Editing a minibinder against a DUF3558 family protein

Target, an Amycolatopsis DUF3558 family protein (possibly one domain): MTTIKKSFGILTLLSAVAALGGCSKSVDGATESSTPTSPSAPSSSASSAEGSLTGLNQCDLLDQALAGQGFPPAKPTVADSKRTCGSQKLPPSGSSAPSVVVALSLQSGQRYTDNVNHPETARTGHIKKRASIEQPAPLGISGGCQINMAVGENSRVLVVVTSGSDTDGACKMAANVAAAVEPKLPA

Starting binder: QYEEVYNFVQKNLNKDISIEQLIKEGLSKLKDEIGEKEIEKFIEQIKGKDKKEALYQLQMFLIILQ

Here is the predicted structure of the unmutated complex.
């Protein structure tokens, strides 16, 4: 059991060794040096890094995304009140349906990949063309869903939905809200 | 840790204790991670709500804090 495949497996992972040498995609004649991937420099830490979200208002964005769906005007949440607004829609009178709560957070200085609660169940993907991560049942509590959308290299927008114990419904709603918000976000 | 707070409150929901007191006790286990002022504001927010609605509010509060 000792020396076997374990060591071997590690060695096979070193197949990237040859990659050092001019491998590189090779495609990029003139632009090789991981070129385009680094244009973030300008927005990097520049004092205007938060400028990617500058001028955006989380309550206004959430109200626009929820328009016509029976949600009251969004207001700052008690938790993280400077960055997050939320709204709660009560079920129709006499219904046994749960309340639906939606929150929207504008988070400068955090990447959309930061603090993923349960990476083993998180799903990477896109909202339209924007890189995103969807976390069903954040904290392991059913009925919630969180979507993190990338904004530049160092900012993100979060959509959180809770809908009773209905995790799939919460994720559906979170995706719809994220899709409505996405066009209003800078690249 | 946050899930444990939610489960604590949910498990004790039918006991003879106000939902405000129950949530306050649960959140006190996290006071090193969330400020007591945030806890107090949250308790004020849920004051007078029925137990089910307060629990849903707690769920969202905990998700945002993580």
């Amino acid at each position: 059991m000792t020396t076997i495949k374990k060591s071997f497996g590690i060695l096979t992972l070193l197949s990237a060794v040859a990659a050092l040498g001019g491998c590189s995609k090779s495609v990029d004649g003139a632009t090789e040096s991981s070129t385009p991937t680094s244009p973030s420099a300008p927005s990097s830490s520049a004092s205007s890094a938060e400028g990617s979200l500058t001028g955006l208002n989380q309550c206004d964005l959430l109200d626009q995304a929820l328009a016509g769906q029976g949600f009251p005007p969004a207001k700052p949440t008690v938790a993280d009140s400077k960055r997050t607004c939320g709204s709660q829609k009560l079920p129709p009178s006499g219904s046994s349906a749960p309340s639906v709560v939606v929150a929207l957070s504008l988070q400068s200085g955090q990447r959309y990949t930061d603090n993923v609660n349960h990476p083993e169940t998180a799903r990477t993907g896109h909202i339209k063309k924007r890189a995103s991560i969807e976390q069903p049942a954040p904290l392991g509590i059913s009925g919630g869903c969180q979507i993190n959308m990338a904004v530049g290299e160092n900012s993100r927008v979060l959509v959180v939905v809770t809908s009773g114990s209905d995790t799939d419904g919460a994720c559906k709603m979170a995706a719809n809200v994220a899709a409505a918000v996405e066009p209003k976000l800078p690249a | 840790q946050y899930e444990e707070v939610y489960n604590f409150v949910q498990k004790n929901l039918n006991k003879d204790i106000s939902i405000e007191q129950l949530i306050k006790e649960g959140l006190s286990k996290l006071k090193d991670e969330i400020g007591e002022k945030e806890i107090e504001k949250f308790i004020e927010q849920i004051k007078g709500k029925d137990k089910k609605e307060a629990l849903y509010q707690l769920q969202m509060f905990l998700i945002i804090l993580q």

The site combines target strands bearing Gln88, Val101, Val160 and Thr162 with loops around Ala79, Pro98 and Leu139. The binder meets it mainly through helix 4, helped by helices 1 and 3. Residues numbered up to 66 are the binder's; higher numbers are the target's.

All structures and binding outcomes here come from computation, not experiment. Each mutant is built on and compared with the template, the best design so far.

1. Are p.Tyr2Phe, p.Tyr6Phe and p.Ile63Gln likely to strengthen binding? Tyr2 touches Leu139, Tyr6 touches Ile141, and Ile63 rests on Pro138, Leu139 and Val160. Prediction: No, they probably weaken it greatly. Phe6 and Gln63 keep those partners, while Phe2 only grazes Leu139. A polar amide on that hydrophobic patch may be costly.

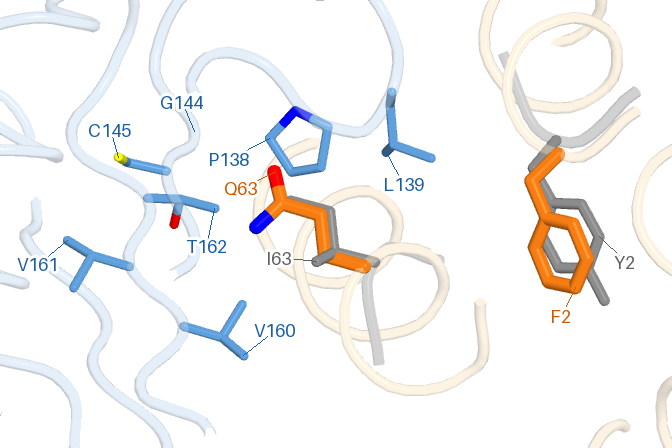
Edits p.Ile63Gln and p.Tyr2Phe near Pro138, Leu139 and Val160, with old side chains gray, new ones orange and target residues blue. Here and below, any dashes link polar atoms that lie close in one sampled model; a bond that most other predictions lack is treated as absent in the text.

2. Where does a mutant with p.Gln45Met, p.Gln57Asn, p.Phe61Ile and p.Ile64Tyr land? Gln45 touches Val78, Gln57 hydrogen-bonds to Gln88, Phe61 meets Ala79, and Ile64 meets Thr77, Ala79 and Thr84. Prediction: Far below the template. No reliable complex emerges, so contacts cannot explain the drop.

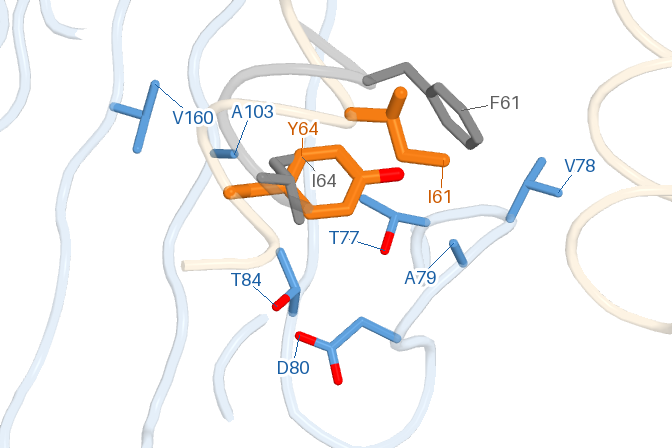
Edits p.Ile64Tyr and p.Phe61Ile near Thr77, Ala79 and Thr84.

3. Imagine p.Tyr6Asp, p.Phe61Tyr, p.Ile63Thr and p.Leu65Phe together. Tyr6 lies on Ile141, Ile63 on the Pro138 patch, and Phe61 and Leu65 on Ala79. How would modelled affinity compare? Prediction: Much lower. The binder's placement becomes uncertain; added polarity at hydrophobic contacts is a plausible cause.

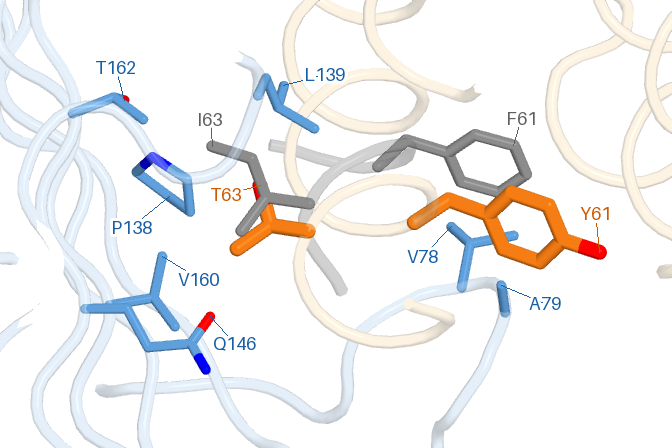
Edits p.Ile63Thr and p.Phe61Tyr near Ala79, Pro138 and Val160.

4. Does p.Tyr56Trp affect predicted binding? Tyr56, on helix 4, lies against Gly164. Prediction: It doesn't appear to. Trp56 also reaches Pro98, but extra ring surface seems to earn little. The template stays.

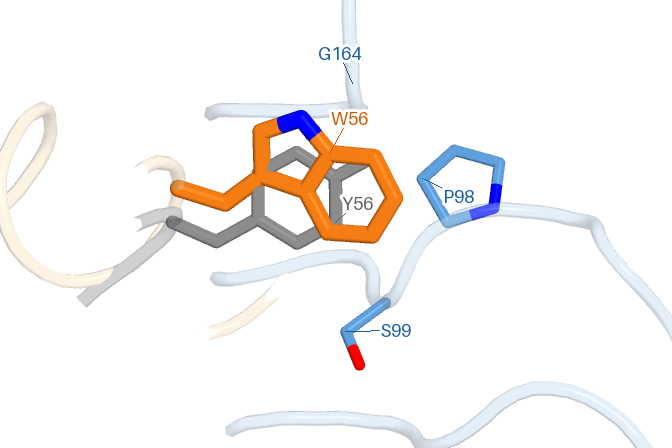
Edit p.Tyr56Trp near Pro98 and Gly164.

5. Are p.Glu3Gln, p.Tyr6Phe and p.Met60Ala neutral for modelled binding? Glu3 touches Leu139 and Gly140, Tyr6 touches Ile141, and Met60 spans Val101, Ala103 and Val160 through Thr162. Prediction: No, they are beneficial, and this becomes the template. Gln3 hydrogen-bonds to the backbone of Leu139 and Gly140, Phe6 retains Ile141, and Ala60 touches only Val101. The new bonds may help, or alanine may let the helix settle against the strands; their shares are unknown.

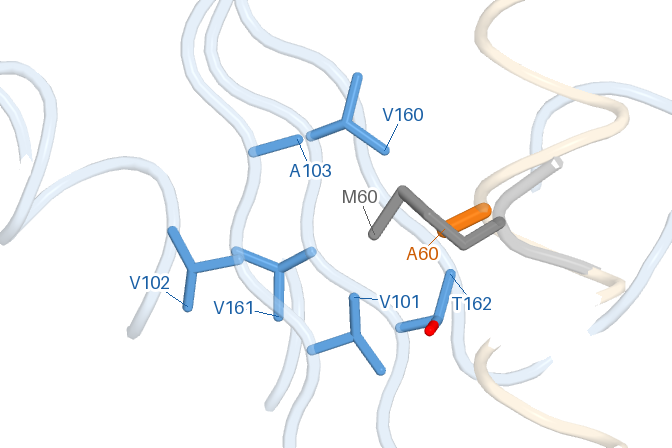
Edit p.Met60Ala near Val101, Ala103 and Val160.

6. With p.Tyr56Glu, would predicted binding suffer? Tyr56 now touches Pro98 and Gly164, and its backbone bonds to Thr162. Prediction: No, it would improve, and the edit is kept. Glu56 retains that bond, touches Ser99 and hydrogen-bonds to the backbone of Ser163 and Gly164. A carboxylate can accept bonds from backbone amides, which probably suits this loop better than either aromatic ring.

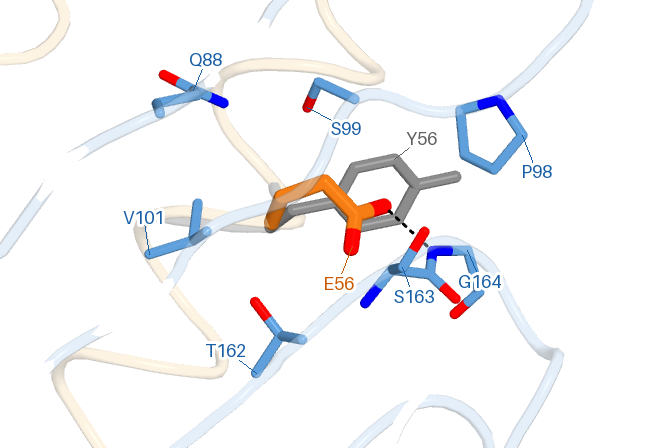
Edit p.Tyr56Glu near Ser99, Ser163 and Gly164.

7. Are p.Lys41Tyr, p.Glu56Tyr, p.Gln57Leu and p.Ile63Lys likely to strengthen binding? Lys41 touches Val78, Glu56 bonds to Ser163 and Gly164, Gln57 bonds to Gln88, and Ile63 covers Pro138 and Val160. Prediction: No, they probably weaken it severely. No dependable pose results. Likely costs are lost hydrogen bonds and a charge facing hydrophobic residues.

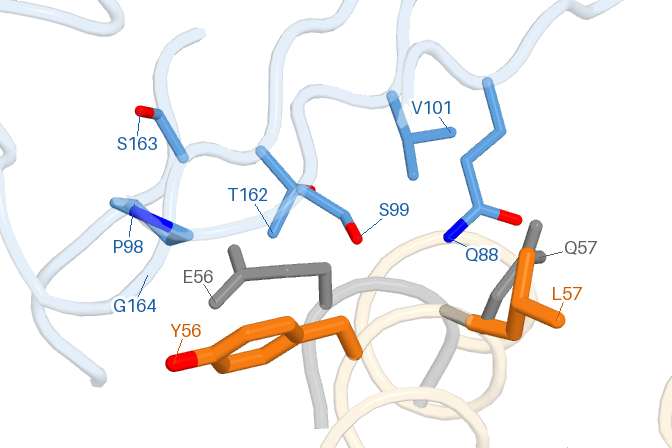
Edits p.Glu56Tyr and p.Gln57Leu near Gln88, Ser163 and Gly164.

8. Where do p.Phe6Met, p.Glu38Trp and p.Gln59Phe place the binder? Phe6 covers Leu139 and Ile141, Glu38 grazes Val78, and Gln59 touches Ile141 and Thr162 while bonding to the Gly144 backbone. Prediction: Far below the template. Met6 loses Leu139, Trp38 engages Val78 and Ala79, and Phe59 spreads along the Leu139 loop without the Gly144 bond. Wider contact apparently cannot replace what is lost.

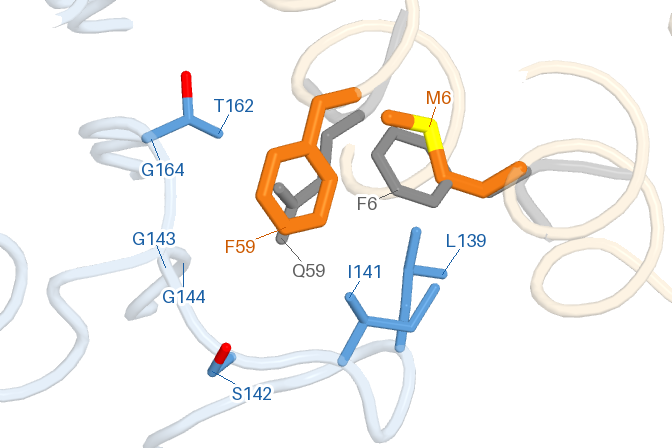
Edits p.Gln59Phe and p.Phe6Met near Leu139, Ile141 and Gly144.

9. Imagine p.Lys41Tyr alone, where helix 3 touches Val78. How would modelled affinity compare? Prediction: Roughly unchanged, so the template stays. Tyr41 makes the same contact, suggesting that mutant 7's drop comes from its other edits.

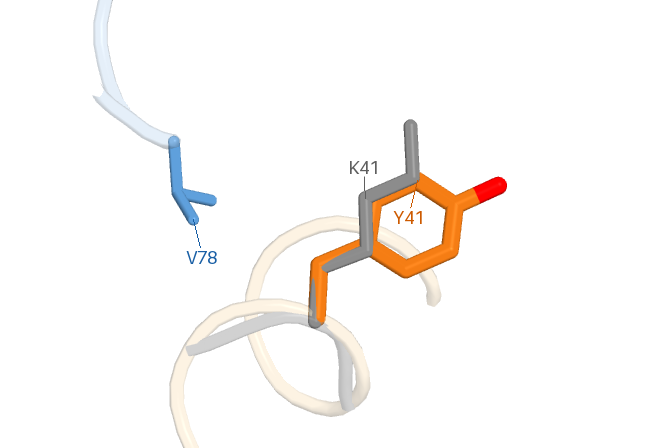
Edit p.Lys41Tyr beside Val78.

10. Do p.Glu38Leu, p.Phe42Lys, p.Ala60Ser and p.Phe61Met affect predicted binding? Glu38 and Phe42 skim Val78, Ala60 meets Val101, and Phe61 covers Val78 and Ala79. Prediction: They seem to: it weakens sharply. Leu38 settles on Val78, Lys42 still skims it, and Met61 loses it. Ser60 brings a hydroxyl to hydrophobic Val101, a possible cost, as is removing two rings that may support the binder's fold.

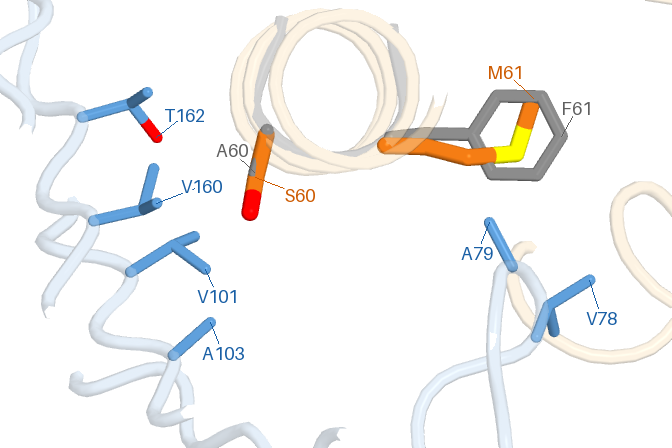
Edits p.Ala60Ser and p.Phe61Met near Val78, Ala79 and Val101.

11. Are p.Asn7Ile, p.Gln59Arg, p.Ile63Lys and p.Leu65Lys neutral for modelled binding? Asn7 brushes Ile141, Gln59 bonds to Gly144, Ile63 covers Pro138 and Val160, and Leu65 touches Ala79. Prediction: No, they are very detrimental. The arrangement is unresolved, perhaps because helix 4 now presents positive charges to a largely uncharged surface.

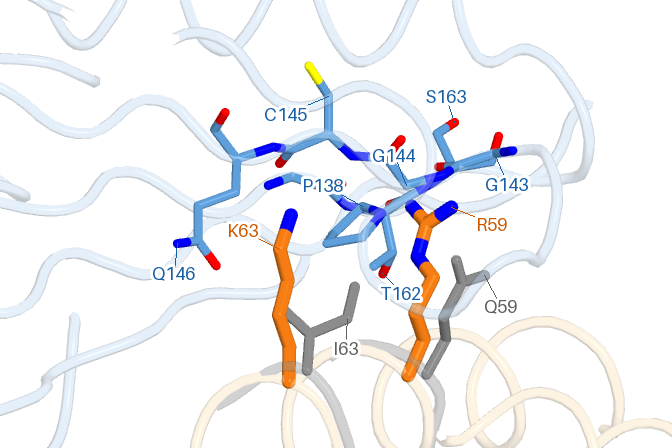
Edits p.Gln59Arg and p.Ile63Lys, overlaid on the template's pose, near Pro138, Gly144 and Thr162.

12. With p.Asn7Thr, p.Glu53Gln, p.Gln59Trp and p.Ala60Ser, would predicted binding suffer? Asn7 skims Ile141, Glu53 touches Leu90 and bonds through its backbone to Gln88, Gln59 bonds to Gly144, and Ala60 meets Val101. Prediction: Yes, badly. Thr7 has no stable partner, while Gln53 and Ser60 preserve their contacts. Trp59, like Phe59, trades a hydrogen bond for bulk, a possible cause.

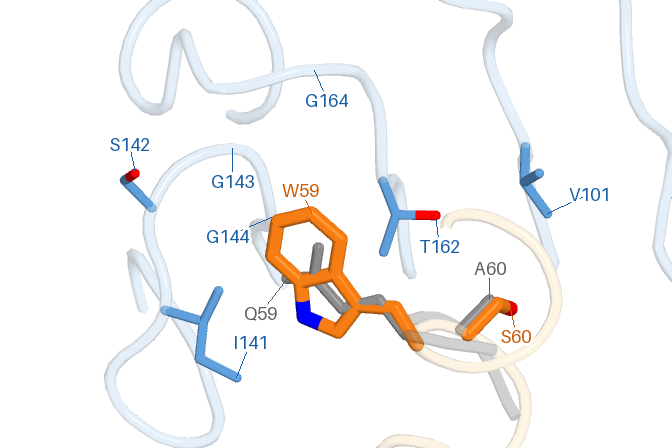
Edits p.Gln59Trp and p.Ala60Ser near Val101, Gly144 and Thr162.

13. Are p.Gln3Asp, p.Asn7Ile, p.Glu56Tyr and p.Ile63Arg likely to strengthen binding? Gln3 bonds to Gly140, Asn7 grazes Ile141, Glu56 bonds to Ser163 and Gly164, and Ile63 covers Pro138 and Val160. Prediction: No, they probably weaken it greatly. No trustworthy pose appears. Tyr56 reverses an earlier gain, and arginine plausibly mismatches the hydrophobic patch.

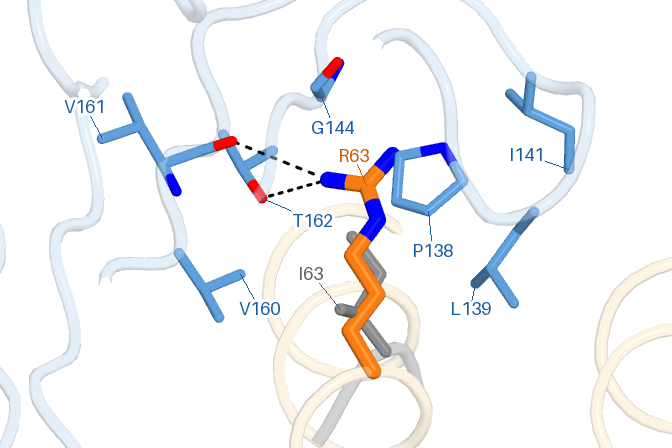
Edit p.Ile63Arg near Pro138, Leu139 and Val160.

14. Where does a mutant with p.Glu38Lys, p.Glu53Asp, p.Gln59Met and p.Ile64Lys land? Glu38 brushes Val78, Glu53 meets Gln88 and Leu90, Gln59 bonds to Gly144, and Ile64 rests on Thr77 and Ala79. Prediction: Far below the template. Docking is uncertain, but losing the amide at 59 and charging position 64 are reasonable suspects.

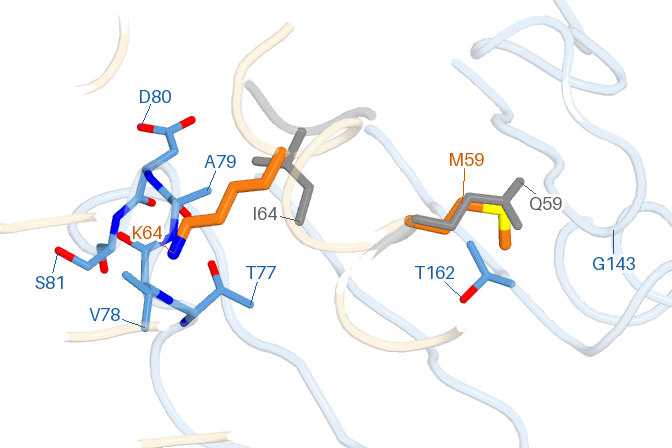
Edits p.Gln59Met and p.Ile64Lys, overlaid on the template's pose, near Thr77, Ala79 and Thr162.

15. Imagine p.Glu38Asp, p.Gln59Arg and p.Leu62Ile. Glu38 skims Val78, Gln59 bonds to Gly144, and Leu62 lies on Leu139. How would modelled affinity compare? Prediction: Much lower. Asp38 stays peripheral, Arg59 bonds instead to the Ser142 and Gly164 backbone, and Ile62 only brushes Leu139 and Ile141. The shifted bonds or looser packing may be responsible.

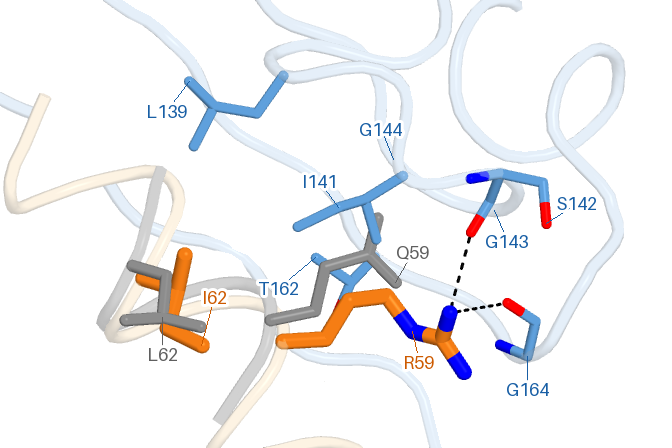
Edits p.Gln59Arg and p.Leu62Ile near Leu139, Ser142 and Gly164.

16. Does p.Glu38Ile affect predicted binding? Glu38, on helix 3, hardly reaches Val78. Prediction: It seems to: binding weakens. Ile38 is equally marginal, so its own contacts offer no explanation. The effect may be indirect, since Phe61 loses Val78 and Gln59 loses Ile141.

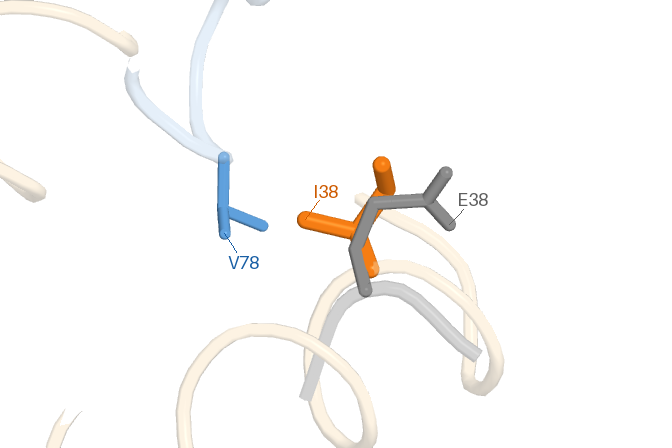
Edit p.Glu38Ile beside Val78.

17. Are p.Asn7His, p.Glu53Lys, p.Gln57Val and p.Leu65Asn neutral for modelled binding? Asn7 grazes Ile141, Glu53 and Gln57 bond to Gln88, and Leu65 touches Ala79. Prediction: No, they are strongly detrimental. His7 gains packing on Ile141 and Asn65 eases off Ala79. Neither Lys53 nor Val57 bonds to Gln88, a likely cost.

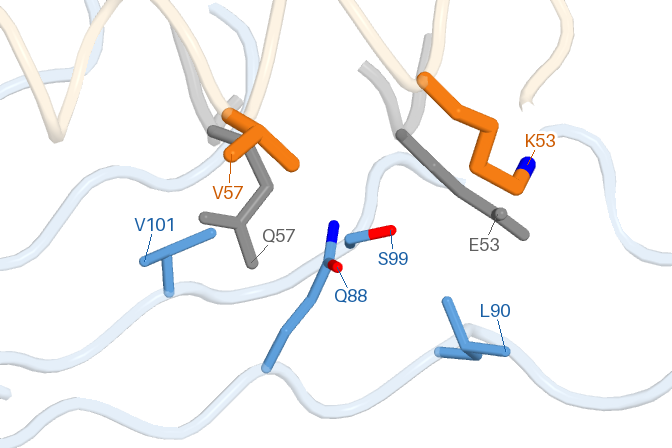
Edits p.Glu53Lys and p.Gln57Val near Gln88 and Leu90.

18. With p.Asn7Leu, p.Gln45Ser, p.Glu53Asp and p.Leu65Ser, would predicted binding suffer? Asn7 brushes Ile141, Gln45 touches Val78, Glu53 meets Gln88 and Leu90, and Leu65 touches Ala79. Prediction: No, it would improve, and all four edits are kept. Leu7 nestles against Ile141, Asp53 adds a hydrogen bond to Ser99, and both serines barely reach the target. Either new contact may help, though Asp53 also appears in the much poorer mutant 14.

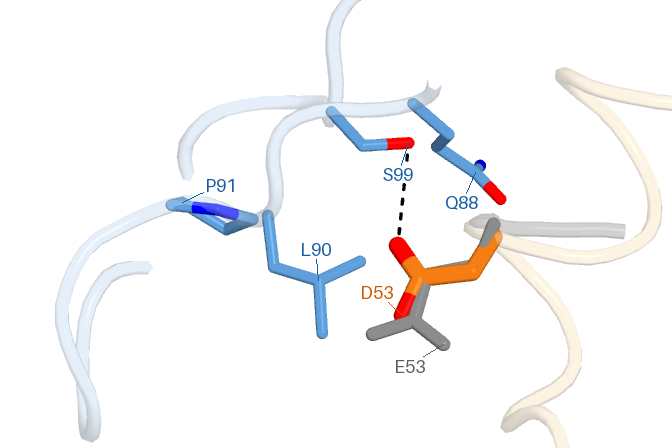
Edit p.Glu53Asp near Gln88, Leu90 and Ser99.

The best design accumulates the edits of mutants 5, 6 and 18. It has a confidently modelled interface and is predicted to bind far better than the start.

Final binder: QYQEVFLFVQKNLNKDISIEQLIKEGLSKLKDEIGEKEIEKFIESIKGKDKKDALEQLQAFLIISQ

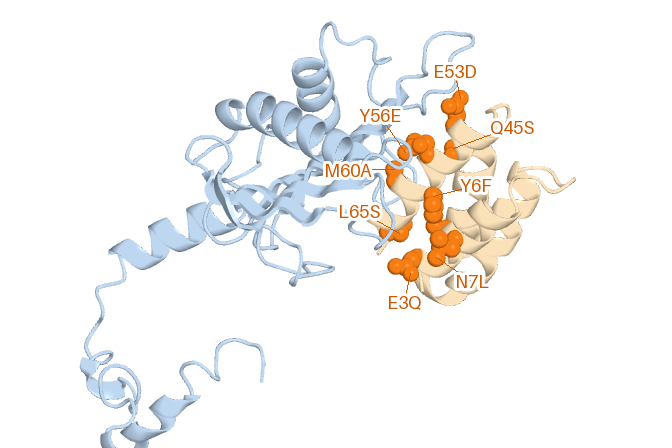
The final complex, with the target pale blue, the binder pale orange and side chains changed from the start as orange spheres.

The predictions favor hydrophobic side chains on the target's hydrophobic patches: binder Phe6, Leu7 and Leu62 against Leu139 or Ile141, Ile63 on Pro138 and Val160, and Phe61 and Ile64 at Ala79. A small Ala60 suffices opposite Val101, and serines are tolerated at 45 and 65.

They also favor well-placed hydrogen bonds: Glu56 to the Ser163 and Gly164 backbone, Gln59 to Gly144, Gln3 to Leu139, Gln57 to Gln88, and Asp53 to Ser99. Glu56 is the only gain traced to a single edit.

They discourage polar or charged residues at 63, replacing Gln57, Gln59, Phe61 or Ile64, and isoleucine at 38. Only the last is tested alone; the other warnings rest on combined edits. Larger aromatic side chains at 41 or 56 bring no predicted benefit.